Interviewer: How does a nanobody grip a surface where greasy helical side chains lie beside acidic loop residues and exposed backbone? That is the problem at this site on the anti-sigma factor antagonist from Peptostreptococcus.

The target sequence is: MSFGINSAYENDQQVWNVGLSGELDLSCSEELRMELNNNIESNLSDINIDMSKLKYIDSTGVGVIVGIMKNLRSKGKDIKILNARDNVKKIFNITGLDQIIKMEG

The starting nanobody is: QLQLQESGPGLVKPSETLSLTCTVSGGSVSDGTYIWGWIRQPPGKGLEWIGHITALRFALYEPSLENRVTISVDTSKNQFSLKLSSVTAADTAVYYCARESLRVWSVHRGQGTLVTVSS

The two are predicted to dock like this:
């Protein structure tokens, strides 16, 4: 299942809205990292990641999200996860991400 | 073909550090699909989760053990390890290393090794 990422900057709210779809593993982790770092460099703002269409994530993908979170927090911004499915939420629990990152929906 | 083999001393003195290694064959400790964990079973009790570590070396530990436990990975030897400091008789147990799949949630564990804490 191919991985998909779509970013849009919302001027009114000054936030990046990023949608993820498919499966996030080692094969696409660098694509995600580059996209989010490019977003940060073009407009330093909070990032919301909508995971409603994300079917799976492994620990490599979790690592990318942690790295982006650390970058944002060092610059006074933050990252938030929206609409993760049950299996993805379970992976966040097992890897500890849900203890350090805001999750909604 | 996956094989998990625990190794380490079977007898540890009180106040010393319990140290175990799990050697992985038929798989890789660097595979992000899996997490690598330690569980134990004290005599006459159920299984107790100790902690686990990811391929990116993020570790999570049972809160009651957190200040005494370290889990680490050696990718060059395809191993992961457990250190539990300041042991007492309450730490006597059969210790198992384990692999859990994040995709299908299956658990594979080793044969187990008895560690006795005794003078």
């Amino acid at each position: 299942m191919s991985f998909g990422i779509n970013s849009a900057y919302e001027n009114d709210q000054q936030v990046w809205n990023v949608g993820l779809s498919g499966e996030l593993d080692l094969s696409c982790s660098e694509e995600l990292r580059m996209e989010l770092n490019n977003n940060i460099e073009s407009n330093l703002s909070d990032i919301n990641i909508d995971m409603s269409k994300l079917k799976y994530i492994d620990s490599t993908g979790v690592g990318v999200i942690v790295g982006i979170m650390k970058n944002l927090r060092s610059k006074g911004k933050d990252i938030k996860i929206l609409n993760a499915r049950d299996n993805v939420k379970k992976i966040f629990n097992i890897t500890g991400l849900d203890q350090i990152i805001k999750m909604e929906g | 073909q996956l094989q998990l083999q625990e190794s380490g001393p079977g007898l540890v003195k009180p106040s010393e550090t319990l140290s175990l290694t799990c050697t992985v064959s038929g798989g890789s400790v660097s595979d992000g699909t899996y997490i690598w964990g330690w569980i134990r079973q004290p005599p006459g009790k159920g299984l107790e989760w100790i902690g686990h570590i990811t391929a990116l070396r993020f570790a999570l530990y049972e809160p009651s053990l957190e200040n005494r436990v370290t889990i680490s990975v050696d990718t060059s030897k395809n191993q992961f390890s457990l250190k539990l400091s300041s042991v007492t008789a309450a730490d006597t147990a059969v210790y198992y290393c384990a692999r859990e799949s994040l995709r299908v949630w299956s658990v594979h564990r080793g044969q187990g090794t008895l560690v006795t804490v005794s003078s």

Designer: It has to cover the nonpolar patches while offering partners to any polar groups it takes away from water. All structures and binding effects here are computed, and none is measured. Numbering runs sequentially along each chain, with no antibody scheme.

At the start, binder I35, H52 and W105 gather around target I94, with W105 also reaching target K90 and I91. Binder G32 and T54 meet target S59, while binder L102 and R103 face the acidic loop residues.

Interviewer: The first trial is T33->N, in the binder's CDR1. Should it bind worse than the start?

Designer: No, it is predicted to bind far better. Threonine only grazes target Y56 and D58, whereas asparagine forms a hydrogen bond to Y56. Its amide reaches farther than the threonine hydroxyl, which probably brings that partner within range. This variant becomes the current lead.

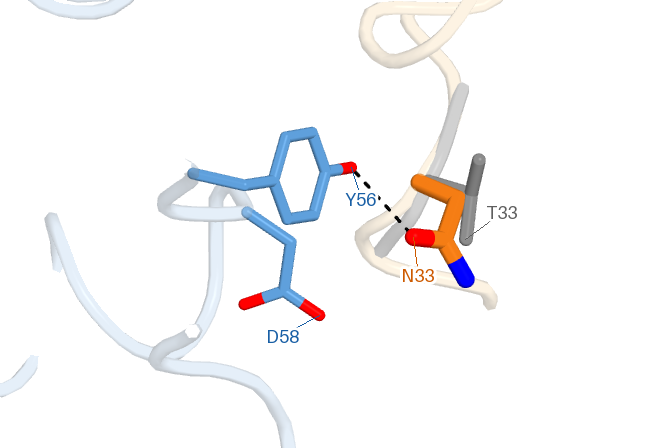
T33->N near target Y56 and D58, with the old side chain gray, the new one orange and target residues blue. Only one of the repeated predictions is pictured each time, with dashes for its possible hydrogen bonds; the description keeps to bonds found in a majority of the models.

Interviewer: Would you keep or drop F58->Q, in CDR2?

Designer: Drop it; predicted binding suffers badly. In the current lead, the phenylalanine rests against target V66, but the glutamine variant cannot be placed reliably on the target. A flexible, polar amide is presumably a poor substitute for a broad nonpolar ring beside valine.

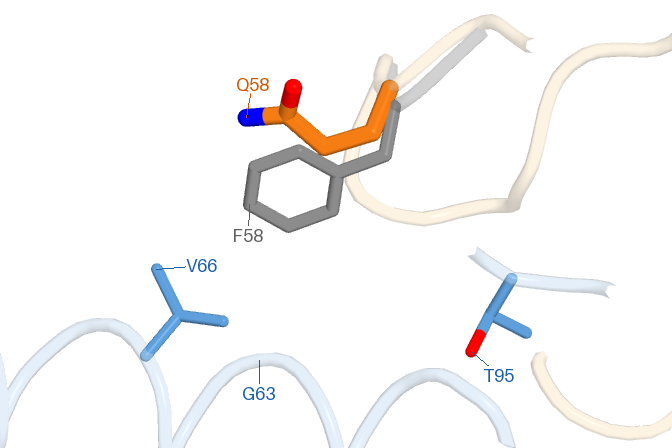
F58->Q overlaid on the earlier design's pose, with target G63, V66 and T95.

Interviewer: After L102->R, in CDR3, does the binder attach better?

Designer: No, it is expected to attach much less well. Leucine fits against target Y56, D58 and I91, and with arginine no dependable binding arrangement emerges. Target D58 might seem to invite a positive charge, but the spot is partly hydrophobic, and burying a long, charged side chain there probably costs too much.

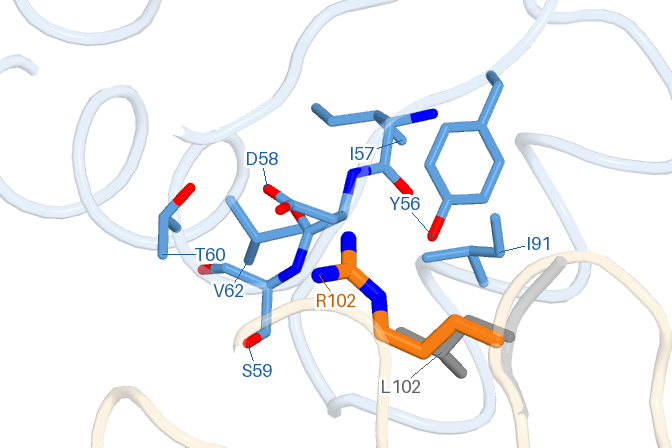
L102->R overlaid on the earlier design's pose, with target Y56, D58 and I91.

Interviewer: How does R103->Y, next along that loop, fare against the current lead?

Designer: It fares far worse in the prediction. Arginine does two jobs, forming a salt bridge with target E23 and lying against target Y56. Tyrosine could in principle pack against a ring, but it has no positive charge to offer glutamate. That may be why this variant has no convincing docked position.

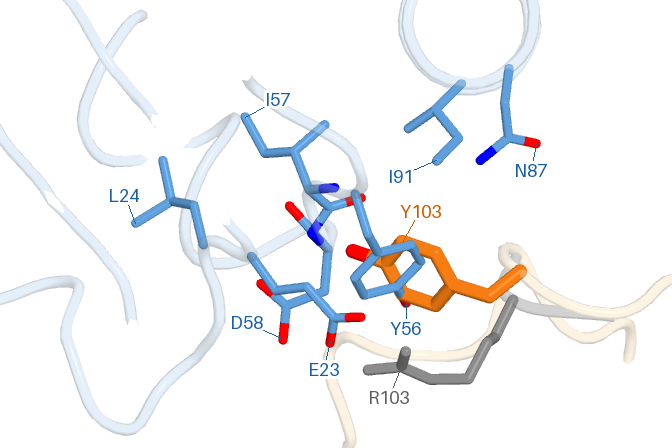
R103->Y overlaid on the earlier design's pose, with target E23, Y56 and D58.

Interviewer: What does L102->W do to binding?

Designer: It sharply weakens predicted binding. Leucine's packing with target Y56, D58 and I91 gives way to an uncertain placement of the binder. Tryptophan is largely nonpolar too, so I infer that size and shape matter here as well as greasiness.

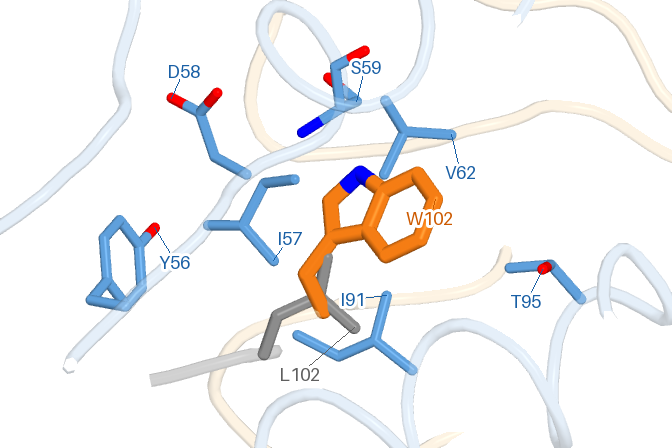
L102->W among target Y56, D58, V62 and I91.

Interviewer: Should G32->Y, in CDR1, go into an affinity-maturation round?

Designer: No, it is predicted to undermine binding severely. The glycine backbone makes hydrogen bonds with target S59, including to its backbone, and the tyrosine variant yields no trustworthy complex. Glycine permits close approach and unusual backbone angles, either of which a bulky side chain could spoil.

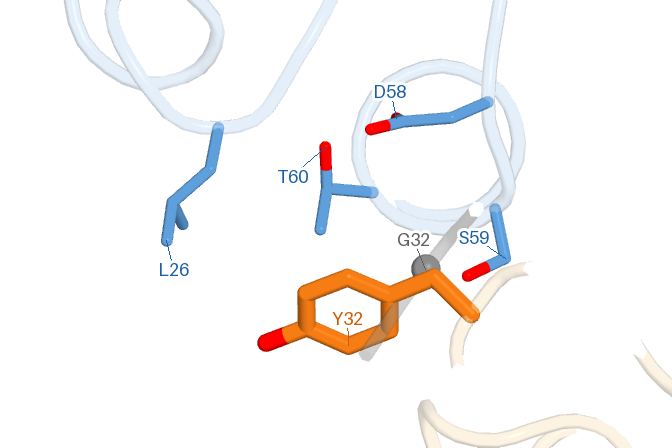
G32->Y beside target D58, S59 and T60.

Interviewer: Should L60->R, in CDR2, bind worse than the current lead?

Designer: No, the prediction is about the same. Leucine touches target T95 and G96. Arginine keeps both, adds packing with target I94 and donates a hydrogen bond to the backbone of target N93. Meanwhile, binder L56 loses contact with target T60, so gains and losses may cancel. The mutation is not carried forward.

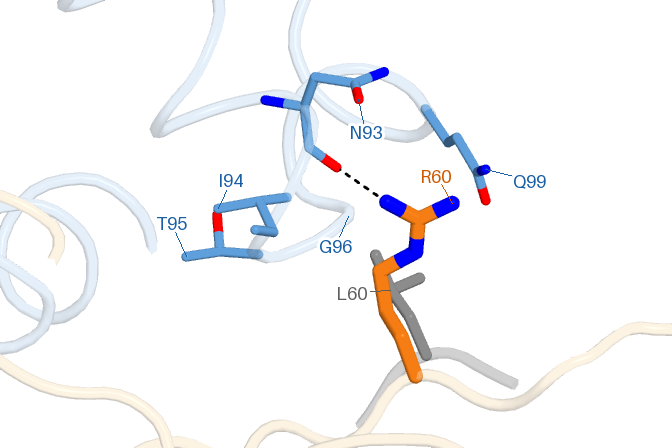
L60->R with target N93, I94, T95 and G96.

Interviewer: Would you keep or drop L56->N, also in CDR2?

Designer: Drop it; modelled binding suffers greatly. Leucine lies against T60 and G63 on a target helix, while the asparagine variant has no well-defined position on the target. A helical glycine leaves a shallow patch that a nonpolar group can cover, and an amide may shed its water there for little return.

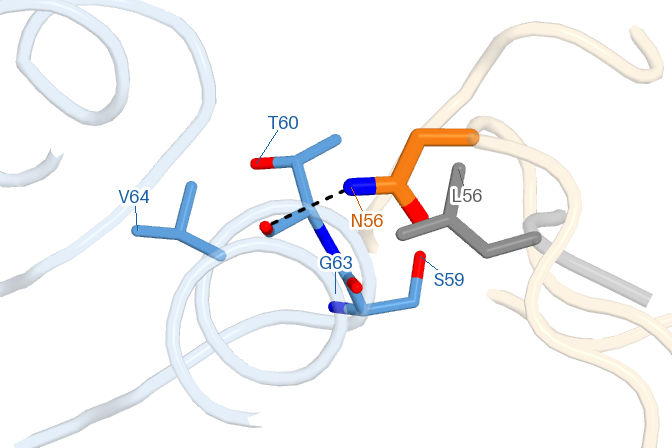
L56->N near target S59, T60, G63 and V64.

Interviewer: After L56->V, does the binder attach better?

Designer: Yes, it is predicted to attach better. Valine keeps the contact with target T60 and gives up target G63, which binder F58 now covers. The shorter, branched side chain may let the loop sit more comfortably while staying nonpolar. The current lead becomes T33->N/L56->V.

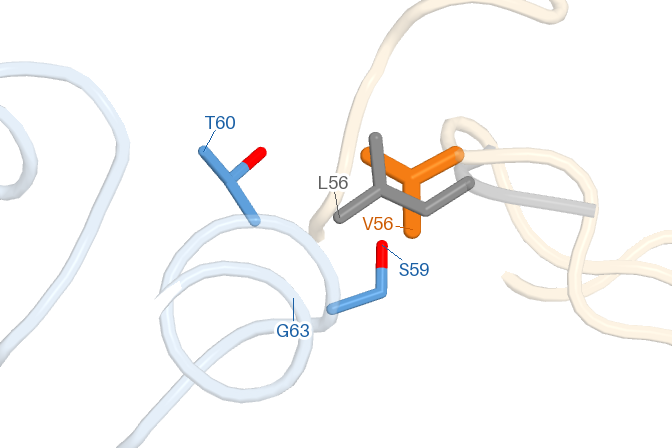
L56->V beside target S59, T60 and G63.

Interviewer: How does V104->D, in CDR3, fare against that lead?

Designer: It fares better in the prediction. Neither valine nor aspartate makes a lasting contact with the target, and binder F58 loses its contact with target G63, so the contacts don't explain the gain. The current lead is now T33->N/L56->V/V104->D.

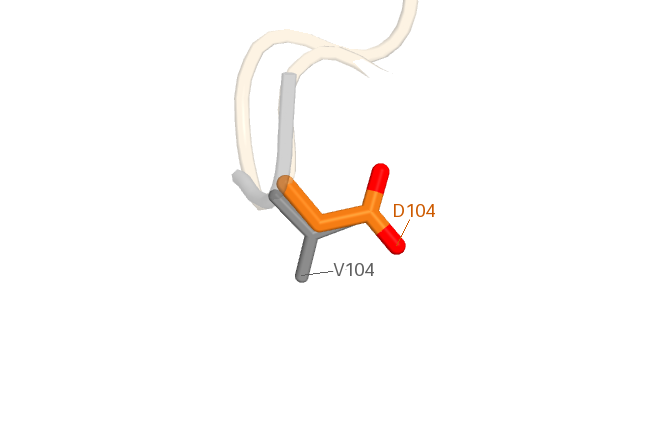
V104->D, with no target residue close enough to be drawn.

Interviewer: What does R103->G do to binding?

Designer: It greatly weakens computed binding. Glycine removes the side chain that pairs with target E23 and leans on target Y56, and the binder's placement becomes unreliable. Added loop flexibility could contribute, though this trial cannot separate that from the missing contacts.

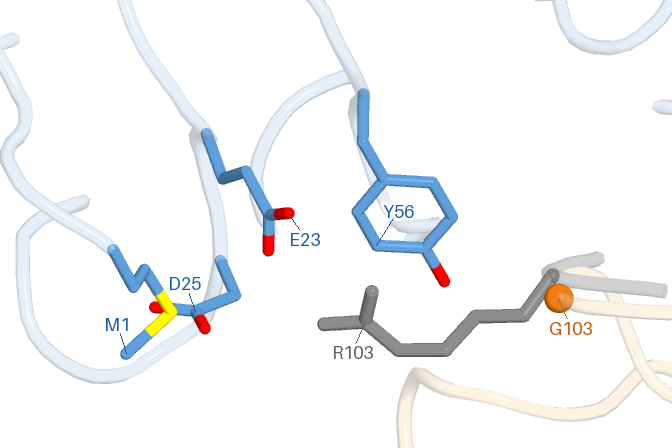
R103->G overlaid on the earlier design's pose, with target E23, D25 and Y56.

Interviewer: Should R103->A go into affinity maturation?

Designer: No, it too is predicted to undermine binding heavily, and it gives no credible bound arrangement. Alanine restrains the backbone more than glycine does, so flexibility alone is an unlikely explanation. More probably, a methyl group replaces neither the salt bridge to target E23 nor the reach to target Y56.

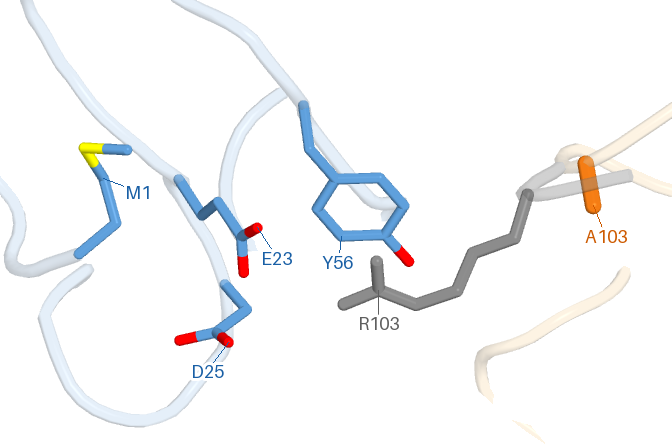
R103->A with target E23, D25 and Y56.

Interviewer: Should H52->Y, in CDR2, bind worse than the current lead?

Designer: Yes, far worse, according to the prediction. Histidine presses against target I94 and forms a hydrogen bond to its backbone, while tyrosine holds no consistent target contact. Both are aromatic and can donate a hydrogen bond, but tyrosine carries its donor farther out, which probably mismatches the geometry.

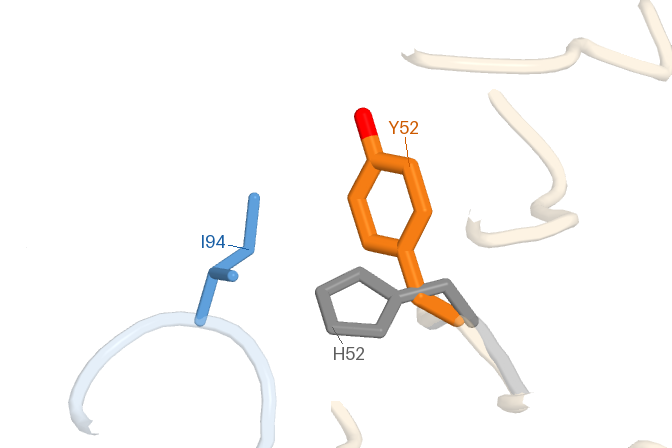
H52->Y beside target I94.

Interviewer: With L56->V/V104->D now in place, would you keep or drop L102->W?

Designer: Drop it; predicted binding again suffers badly. This time tryptophan has a defined position. It retains leucine's contacts with target Y56, D58 and I91 and extends to target S59, V62, I94 and T95. Binder V56 also gains target S59, and binder F58 gains target L97. Those additions don't account for the decline. Crowding is possible, and touching more of the target need not mean fitting it better.

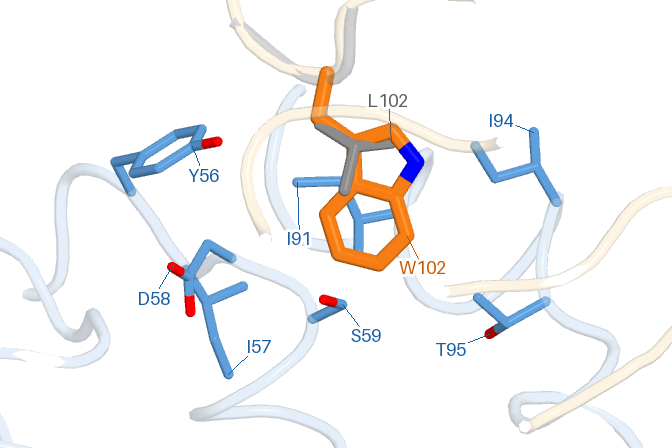
L102->W among target Y56, D58, S59, I91, I94 and T95.

Interviewer: And after R103->Y on this lead, does the binder attach better?

Designer: No, it is expected to attach far less well. Arginine's contacts with target E23 and Y56 again give way to an unresolved placement. The mutations gained since the earlier trial apparently do nothing to relax the preference for arginine.

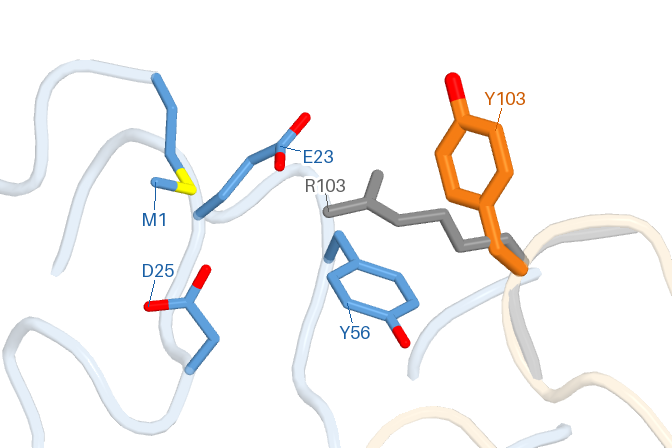
R103->Y overlaid on the earlier design's pose, with target E23, D25 and Y56.

Interviewer: How does H52->I fare against the current lead?

Designer: It fares much worse in the modelling. Isoleucine only brushes target I94, and its side chain cannot make histidine's hydrogen bond to that residue's backbone. Together with the tyrosine result, this suggests the position needs a compact ring with a well-placed polar atom, even beside a greasy partner.

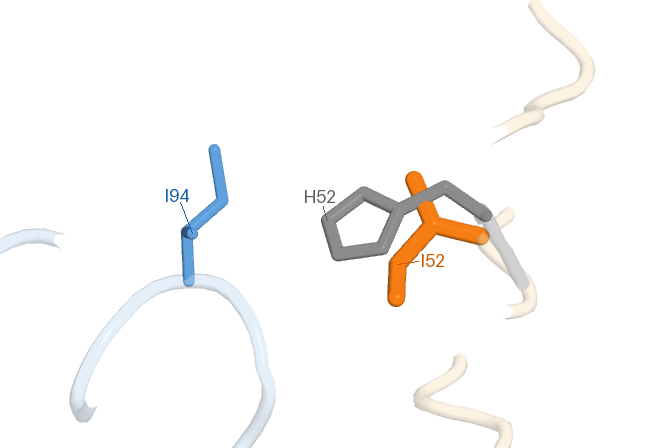
H52->I beside target I94.

Interviewer: What does L102->K do to binding?

Designer: It weakens predicted binding by a wide margin. Leucine sits against target Y56, D58 and I91, whereas lysine leaves the binder without a reliable orientation. As with arginine, any attraction to target D58 seems insufficient to repay the loss of a compact hydrophobic fit. Leucine stays.

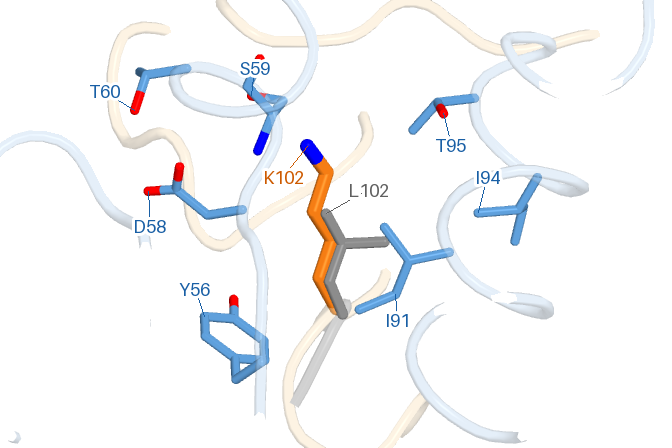
L102->K overlaid on the earlier design's pose, with target Y56, D58 and I91.

Interviewer: Which design ranks highest overall?

Designer: T33->N/L56->V/V104->D. It is predicted to bind far better than the start, with moderate confidence in the modelled interface.

Its sequence is: QLQLQESGPGLVKPSETLSLTCTVSGGSVSDGNYIWGWIRQPPGKGLEWIGHITAVRFALYEPSLENRVTISVDTSKNQFSLKLSSVTAADTAVYYCARESLRDWSVHRGQGTLVTVSS

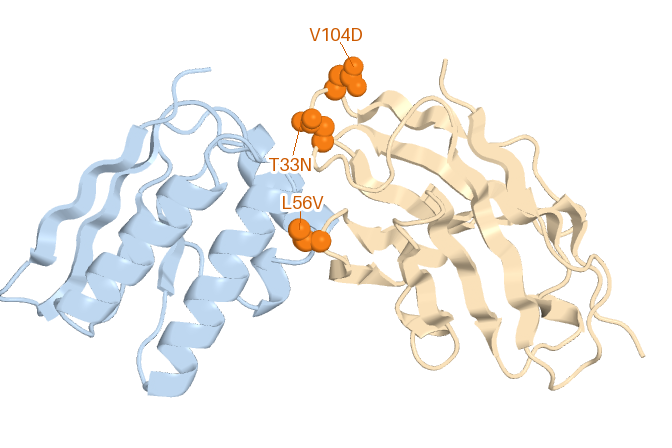
The whole final complex, with the target pale blue, the binder pale orange and side chains that differ from the start as orange spheres.

Interviewer: So what does this target want from a binder?

Designer: In CDR3, the predictions favor a medium-sized hydrophobic leucine at 102, against target Y56, D58 and I91, and arginine at 103, pairing with target E23. Aspartate is preferred to valine at binder 104, for reasons the contacts leave open. In CDR1, they favor glycine at 32 for backbone hydrogen bonding to target S59, and asparagine at 33 to reach target Y56.

In CDR2, they favor histidine at 52 for the backbone of target I94, a small nonpolar valine at 56 against target T60, and phenylalanine over glutamine at 58. That ring's partners shift between models, ending at target T95 and G96, so its exact role is less certain. Binder 60 accepts leucine or arginine about equally. Binder I35, T54 and W105 also line the interface, but no trial tests them.

The predictions disfavor bulk at binder 32, tyrosine or isoleucine at 52, polar amides at 56 and 58, positive charge or a large ring at 102, and every tested replacement of arginine at 103. They appear to reward a close match of shape and polarity at each spot more than added contact.